The target is a putative transcriptional regulator of the Crp/Fnr family, from Bacteroidota.

Target sequence: MFMEIDEILERIHPLPTGSREALKAHISEVRCLKGHSLIQAGRVGKTLYFIRSGIVRAYSDTDGGDVTFWFGKEGDVVISMKSFVSGQPGYEHIETMEASDLYQMKSQHLESLFATDIHLANWGRKLIGRELIKTEERLISMQFKTAQERYLDLLSATPDLLQRVPLCHIASFLGITQVSLSRIRSEIR

Starting minibinder sequence: GMTFAEFQRLMARLLRRFFAKVARNGGEMTPENAKELERLAAFLKDQFFRLLIENRRDDDDDDRRR

Backbone model:
Amino acid sequence: MFMEIDEILERIHPLPTGSREALKAHISEVRCLKGHSLIQAGRVGKTLYFIRSGIVRAYSDTDGGDVTFWFGKEGDVVISMKSFVSGQPGYEHIETMEASDLYQMKSQHLESLFATDIHLANWGRKLIGRELIKTEERLISMQFKTAQERYLDLLSATPDLLQRVPLCHIASFLGITQVSLSRIRSEIR
Amino acid sequence: GMTFAEFQRLMARLLRRFFAKVARNGGEMTPENAKELERLAAFLKDQFFRLLIENRRDDDDDDRRR
């Protein structure tokens, strides 16, 4: 399964051909092995990515253990918003969970394009809006759904994730222990 | 620390305030407002990551966090 760059960009917001080509002029492809670090916590992330194929995990590895913030798959954008907006380090590590093909570009070029091309500025606004909606949906889910309901939602929305990502990281994403996730899975069968 | 419910209310309040400002400007997004949206999004995402870290548990009693 893969998604080409034109489809990725179109899913965010349609761009005129001139604007799309201007953006693509700054994009190159890179192939990464499993476990490759794309963004490191405590460092300013200067590169953003679009996932052509593969899975990435955004997480924090603090004294109390591992916390998974999100998973990215084909079509998703990989960006440190704090680095992009304020030039400051974020909290998240982002690494590949499998061999992955990525589109990459330097954040400074995207920022420059936002400043000079109204269509790309509008596209960027839609990208940011989508990220805010995802954050809000996850917040509501954590507040109002049980761990079992969140697991069933994940299984329904992204069924192949369970075969591509270790169970411990799934548990971390759901905000539960792996023991608890094992119980939930056995009760559901 | 802040609960998920408290953060949801904070996020809703900040976004409502921002979009009310845009509405007073005739609904049009200026370059200044677009930059403000970028900063707000980065701030909210950063705070949500902190909330996830602070509310980490070895136990799955997630229902008690409501």

All structures and outcomes here are computational predictions about the binding interface, and none has been measured.

We begin with F7→W in the binder's first helix, and the modelled interface deteriorates sharply. F7 rests against the target's L139, whereas the tryptophan version cannot be placed on the target with confidence. Both side chains are aromatic, so the larger double ring may simply not fit. The starting sequence remains the working design.

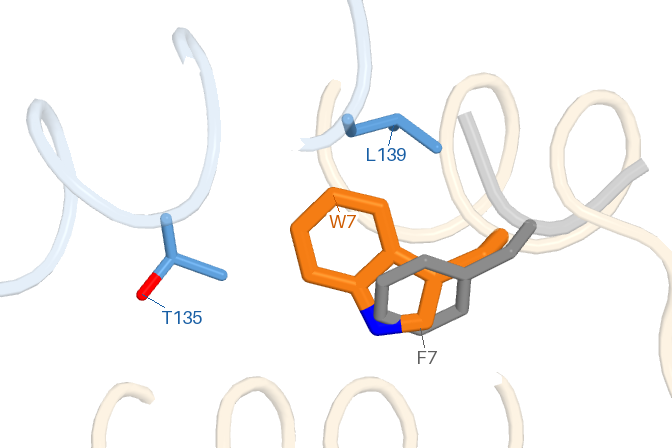
F7→W beside the target's T135 and L139, with the old side chain in gray, the new one in orange and target residues in blue. Only one of the repeated predictions is pictured each time, with dashes for its possible hydrogen bonds; the text counts only contacts that most of the models share.

The next step, L52→V + I53→S, is predicted to weaken binding greatly. Both original residues, in the second helix, lie against the target's F69, and I53 also meets its S60. Valine shortens one side chain and serine makes the other small and polar, plausibly uncovering the aromatic ring. No reliable pose emerges, and the pair is discarded.

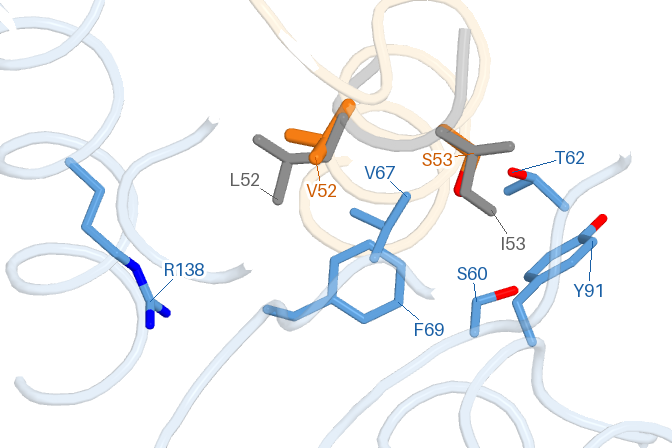
L52→V + I53→S near the target's S60, F69 and Y91.

With M11→Y + D59→T, the modelled interface is about as good as before. In the first helix, tyrosine keeps methionine's contacts with the target's L132 and E136, adds T135, and hydrogen-bonds to the backbone of L132. In the binder's loop, threonine settles against the target's I176, where aspartate only grazed G175 and T177. Extra contacts need not bring a net gain, and neither mutation is kept.

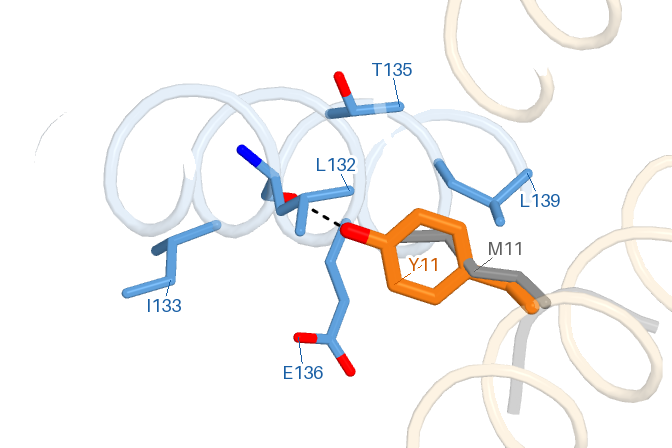
M11→Y among the target's L132, T135, E136 and L139.

A5→I makes the modelled interface worse. A5, in the first helix, hydrogen-bonds through its backbone to the target's Q143, and the mutant has no dependable pose. Isoleucine has the same backbone groups, so the contacts do not explain the loss. Alanine stays.

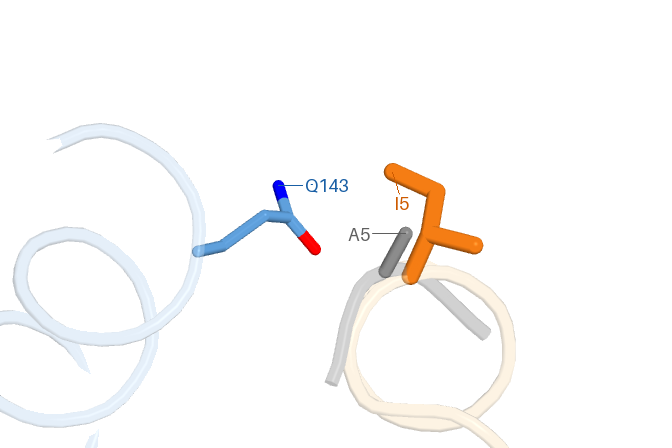
A5→I next to the target's Q143.

Weaker binding is also predicted for A5→D + F49→L. Aspartate puts a charge near the target's Q143, while leucine removes a second-helix ring that lay against the target's F69, W70 and E92. Losing that aromatic packing could matter, but the pose is uncertain and either mutation may be responsible. Both are dropped.

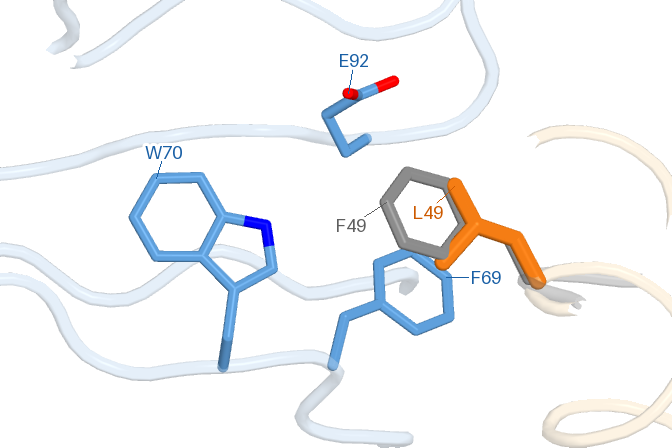
F49→L by the target's F69, W70 and E92.

The modelled interface improves with M29→Y + P31→L. Tyrosine, in the loop before the second helix, lies against the target's R125 as methionine did, offering a flat ring to the arginine. Leucine, early in that helix, reaches the target's I118, where proline had no consistent contact. This added hydrophobic packing may help, though the two effects cannot be separated. Elsewhere, the binder's E38 and K45 lose packing on the target's V85 and M81, and its R50 is no longer close to the target's like-charged K82. Both mutations enter the working design.

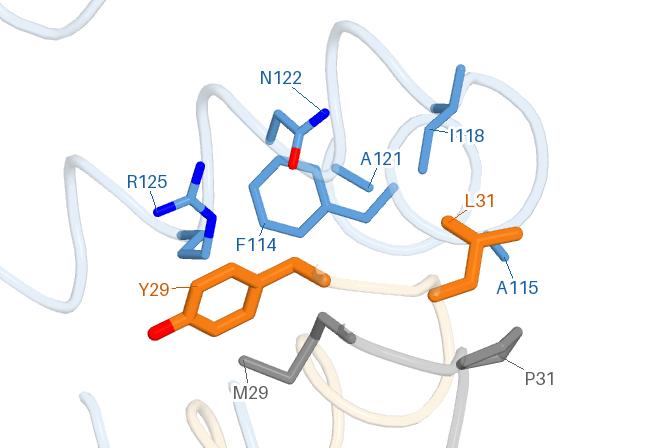
M29→Y + P31→L near the target's I118, N122 and R125.

M11→L + R50→Y brings a large drop in predicted binding, with no trustworthy pose. In the working design, M11 touches the target's E136, and R50, in the second helix, both lies against the target's Y91 and hydrogen-bonds to it. Leucine is branched where methionine is flexible, and tyrosine may not reproduce arginine's bonding geometry. Either could contribute, and neither is retained.

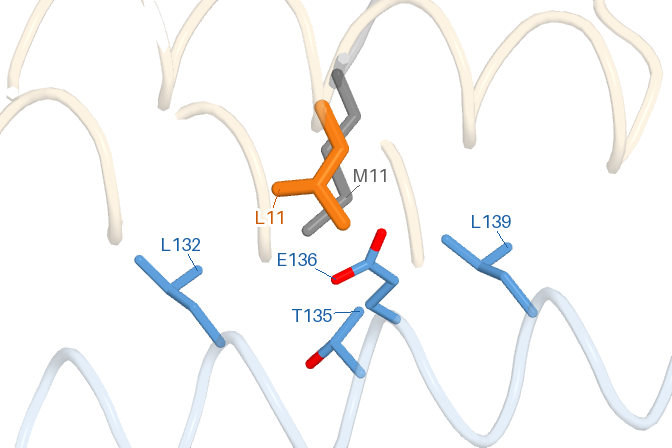
M11→L with the target's L132, T135, E136 and L139.

Under F7→Y + A42→F, the modelled interface deteriorates badly and the binder's placement becomes uncertain. Tyrosine adds a hydroxyl to the ring that meets the target's L139. Phenylalanine replaces a lone methyl group in the second helix that sits against the target's M81 and V85. Crowding there is plausible, but position 7 has already resisted enlargement by itself, so A42→F cannot be singled out. The working design is unchanged.

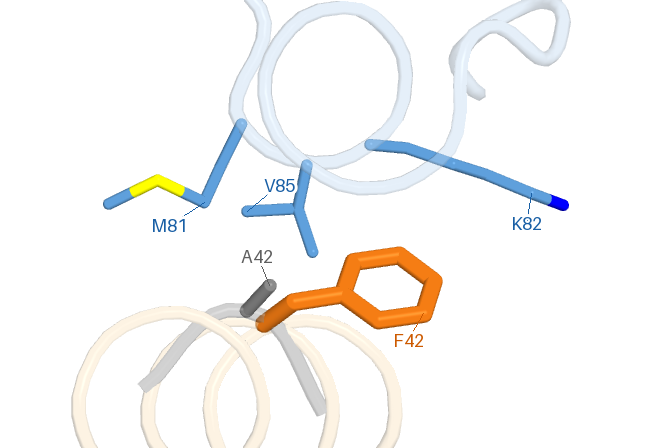
A42→F facing the target's M81, K82 and V85.

R57→E, a charge reversal in the binder's loop, is predicted to weaken binding. Arginine only brushes the target's G175, and glutamate brushes G64 and G175. Meanwhile the binder's R56 loses contact with the target's G65, and its D62 gains contact with A147. Another negative charge beside the binder's run of aspartates may shift the loop, although such faint contacts settle little. Arginine is retained.

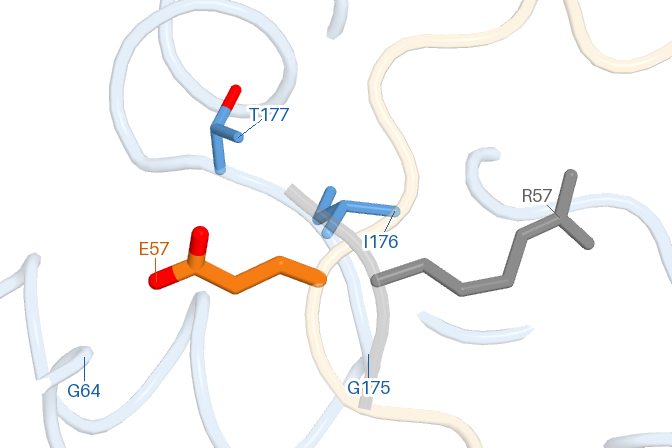
R57→E near the target's G64, G175, I176 and T177.

The modelled interface is far poorer after E38→K + R50→A. E38, in the second helix, lightly touches a hydrophobic patch of the target that includes V85, F114 and I128, and lysine reverses its charge. Alanine cannot supply R50's hydrogen bond to the target's Y91. No convincing pose is found, and the pair is set aside. Two poor variants now share the loss of R50, which suggests that it matters without isolating its role.

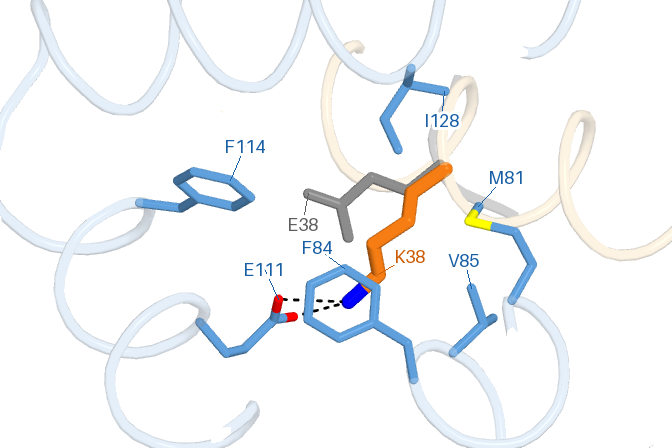
E38→K with the target's V85, E111, F114 and I128.

L44→W is predicted to cost a great deal of binding strength. Leucine, midway along the second helix, makes a hydrophobic contact with the target's L132. With tryptophan the complex cannot be modelled confidently, probably because the broad, rigid ring needs more room than the site offers. Leucine stays.

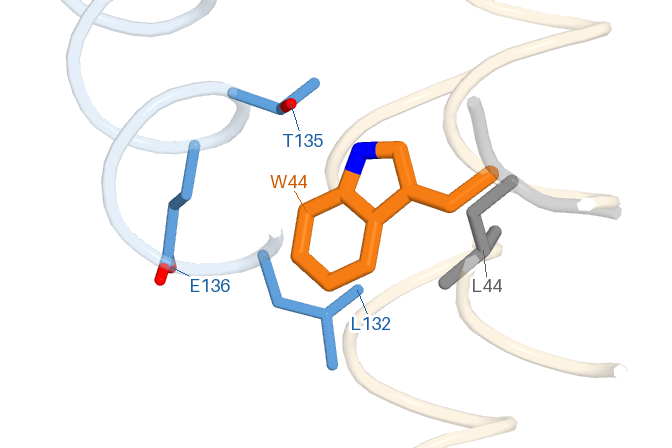
L44→W against the target's L132, T135 and E136.

Next comes E38→D + F49→G, and the modelled interface deteriorates severely, leaving no reliable pose. Aspartate keeps the charge but has less reach toward the target's V85 and I128. Glycine removes the entire side chain that met the target's F69, W70 and E92, and it also tends to destabilize helices. That looks like the more disruptive mutation, though it is not tested alone. Neither is adopted.

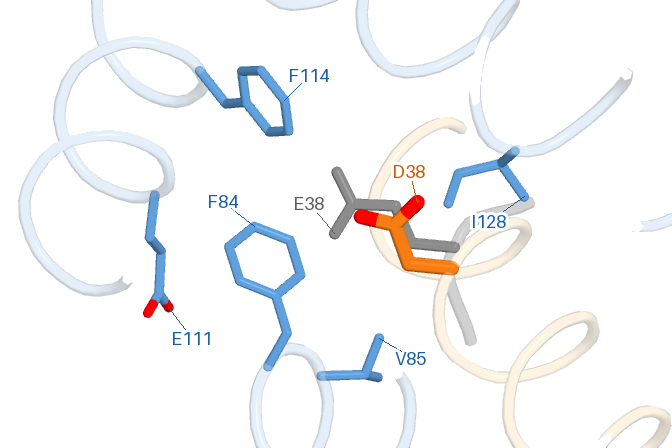
E38→D near the target's V85, E111, F114 and I128.

K45→I + F49→Y is predicted to strengthen binding. At position 45 in the second helix, a salt bridge to the target's E131 gives way to hydrophobic packing on its M81. One turn along, tyrosine preserves the ring's contacts with the target's F69, W70 and E92, and adds contact with Y91 and a hydrogen bond to W70. Unlike leucine or glycine, it retains the aromatic surface and brings a polar group too. The gain belongs to the pair, and both join the working design.

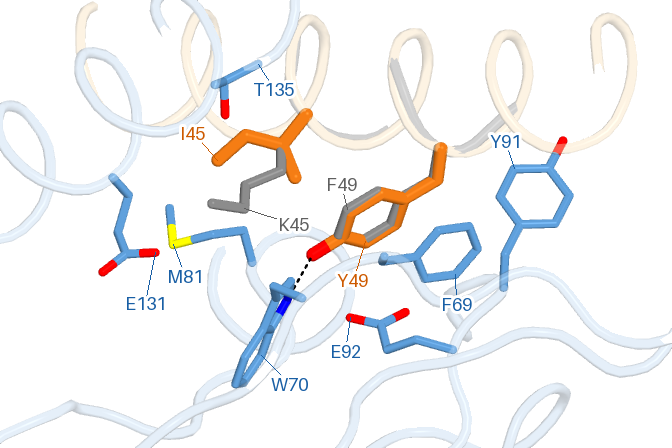
K45→I + F49→Y among the target's F69, W70, M81, Y91, E92 and E131.

L31→M + L44→I leaves predicted binding essentially unchanged. L31 now lies against the target's A115, while methionine only skims F114 and A115. Isoleucine keeps leucine's contact with the target's L132, consistent with position 44 accepting a similarly sized aliphatic side chain more readily than tryptophan. The working design keeps both leucines.

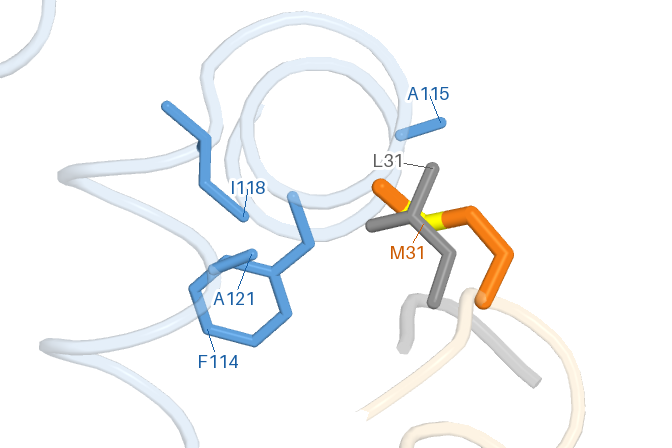
L31→M beside the target's F114, A115 and I118.

With A34→I, the modelled interface improves. Alanine, early in the second helix, has no lasting contact with the target, whereas isoleucine reaches its A121, N122 and R125. The larger side chain appears to fill unused space against a target helix, where even polar residues offer carbon atoms to pack against. This gain can be assigned to one mutation, and it is carried forward.

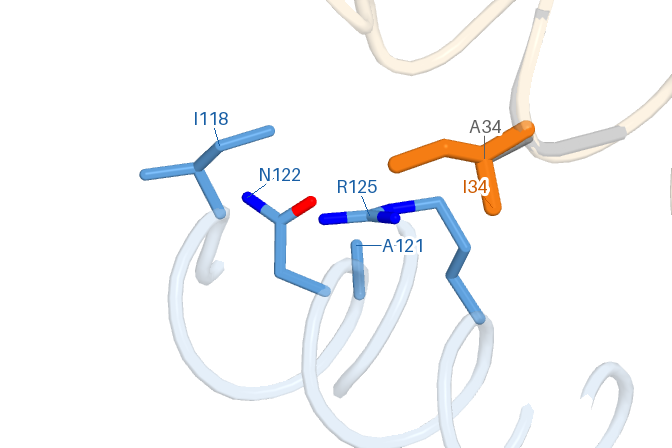
A34→I facing the target's A121, N122 and R125.

Y29→F + I53→A makes little difference to the modelled interface. Phenylalanine still meets the target's R125, so that contact does not need the hydroxyl. Alanine gives up the target's S60 and F69, keeping only Y91. The binder's D46 and Y49 also lose packing on Y91, and its R50 again approaches the target's K82. These losses are tolerated, which hints that the earlier trouble with L52→V + I53→S involved position 52 or serine itself more than lost bulk at 53. The pair is not kept.

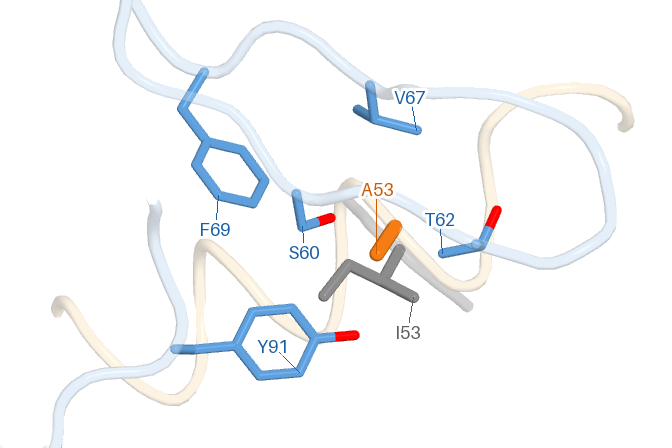
I53→A near the target's S60, F69 and Y91.

For A5→F + R57→Y, predicted binding holds about level. Phenylalanine, like alanine in the working design, makes only glancing contact with the target's Q143, so size alone seems not to explain the earlier results at position 5. Tyrosine lies against the target's I176 and T177, where arginine just grazed G175 and I176. As with D59→T, closer contact in this loop comes without a net gain, and neither mutation is taken up.

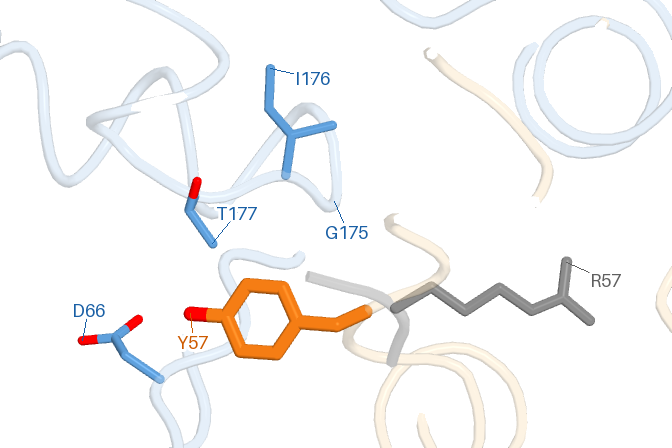
R57→Y by the target's G175, I176 and T177.

The best design overall carries M29→Y + P31→L + A34→I + K45→I + F49→Y. Its interface is confidently modelled, and it is predicted to bind much better than the starting design.

Final sequence: GMTFAEFQRLMARLLRRFFAKVARNGGEYTLENIKELERLAAFLIDQFYRLLIENRRDDDDDDRRR

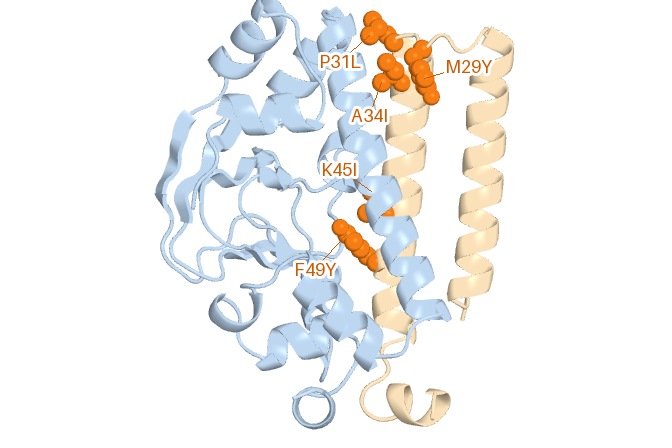
The whole final complex, with the target in pale blue, the binder in pale orange and side chains that differ from the start as orange spheres.

For this target, the predictions favor a largely hydrophobic face along the binder's second helix. At one end, they favor a ring at 29 against the target's R125, leucine at 31 near I118, and especially isoleucine at 34 against A121, N122 and R125. In the middle, alanine at 42 and isoleucine at 45 cover the target's M81, while leucine or isoleucine at 44 meets L132. Farther along, tyrosine at 49 suits the target's F69, W70 and Y91, with leucine at 52 also on F69. Several of these preferences rest on paired mutations.

The favored design also retains the binder's F4, F7 and F48 around the target's L139, its D46 salt bridge to the target's K82, and its R50 hydrogen bond to the target's Y91. The predictions argue against tryptophan at 7 or 44, isoleucine at 5 and glutamate at 57. More tentatively, they discourage enlarging A42, removing the ring at 49, replacing E38 or R50, and shortening L52 while making 53 polar. They favor filling empty space beside the target's helices over adding bulk at positions 7 and 44, which already make contact.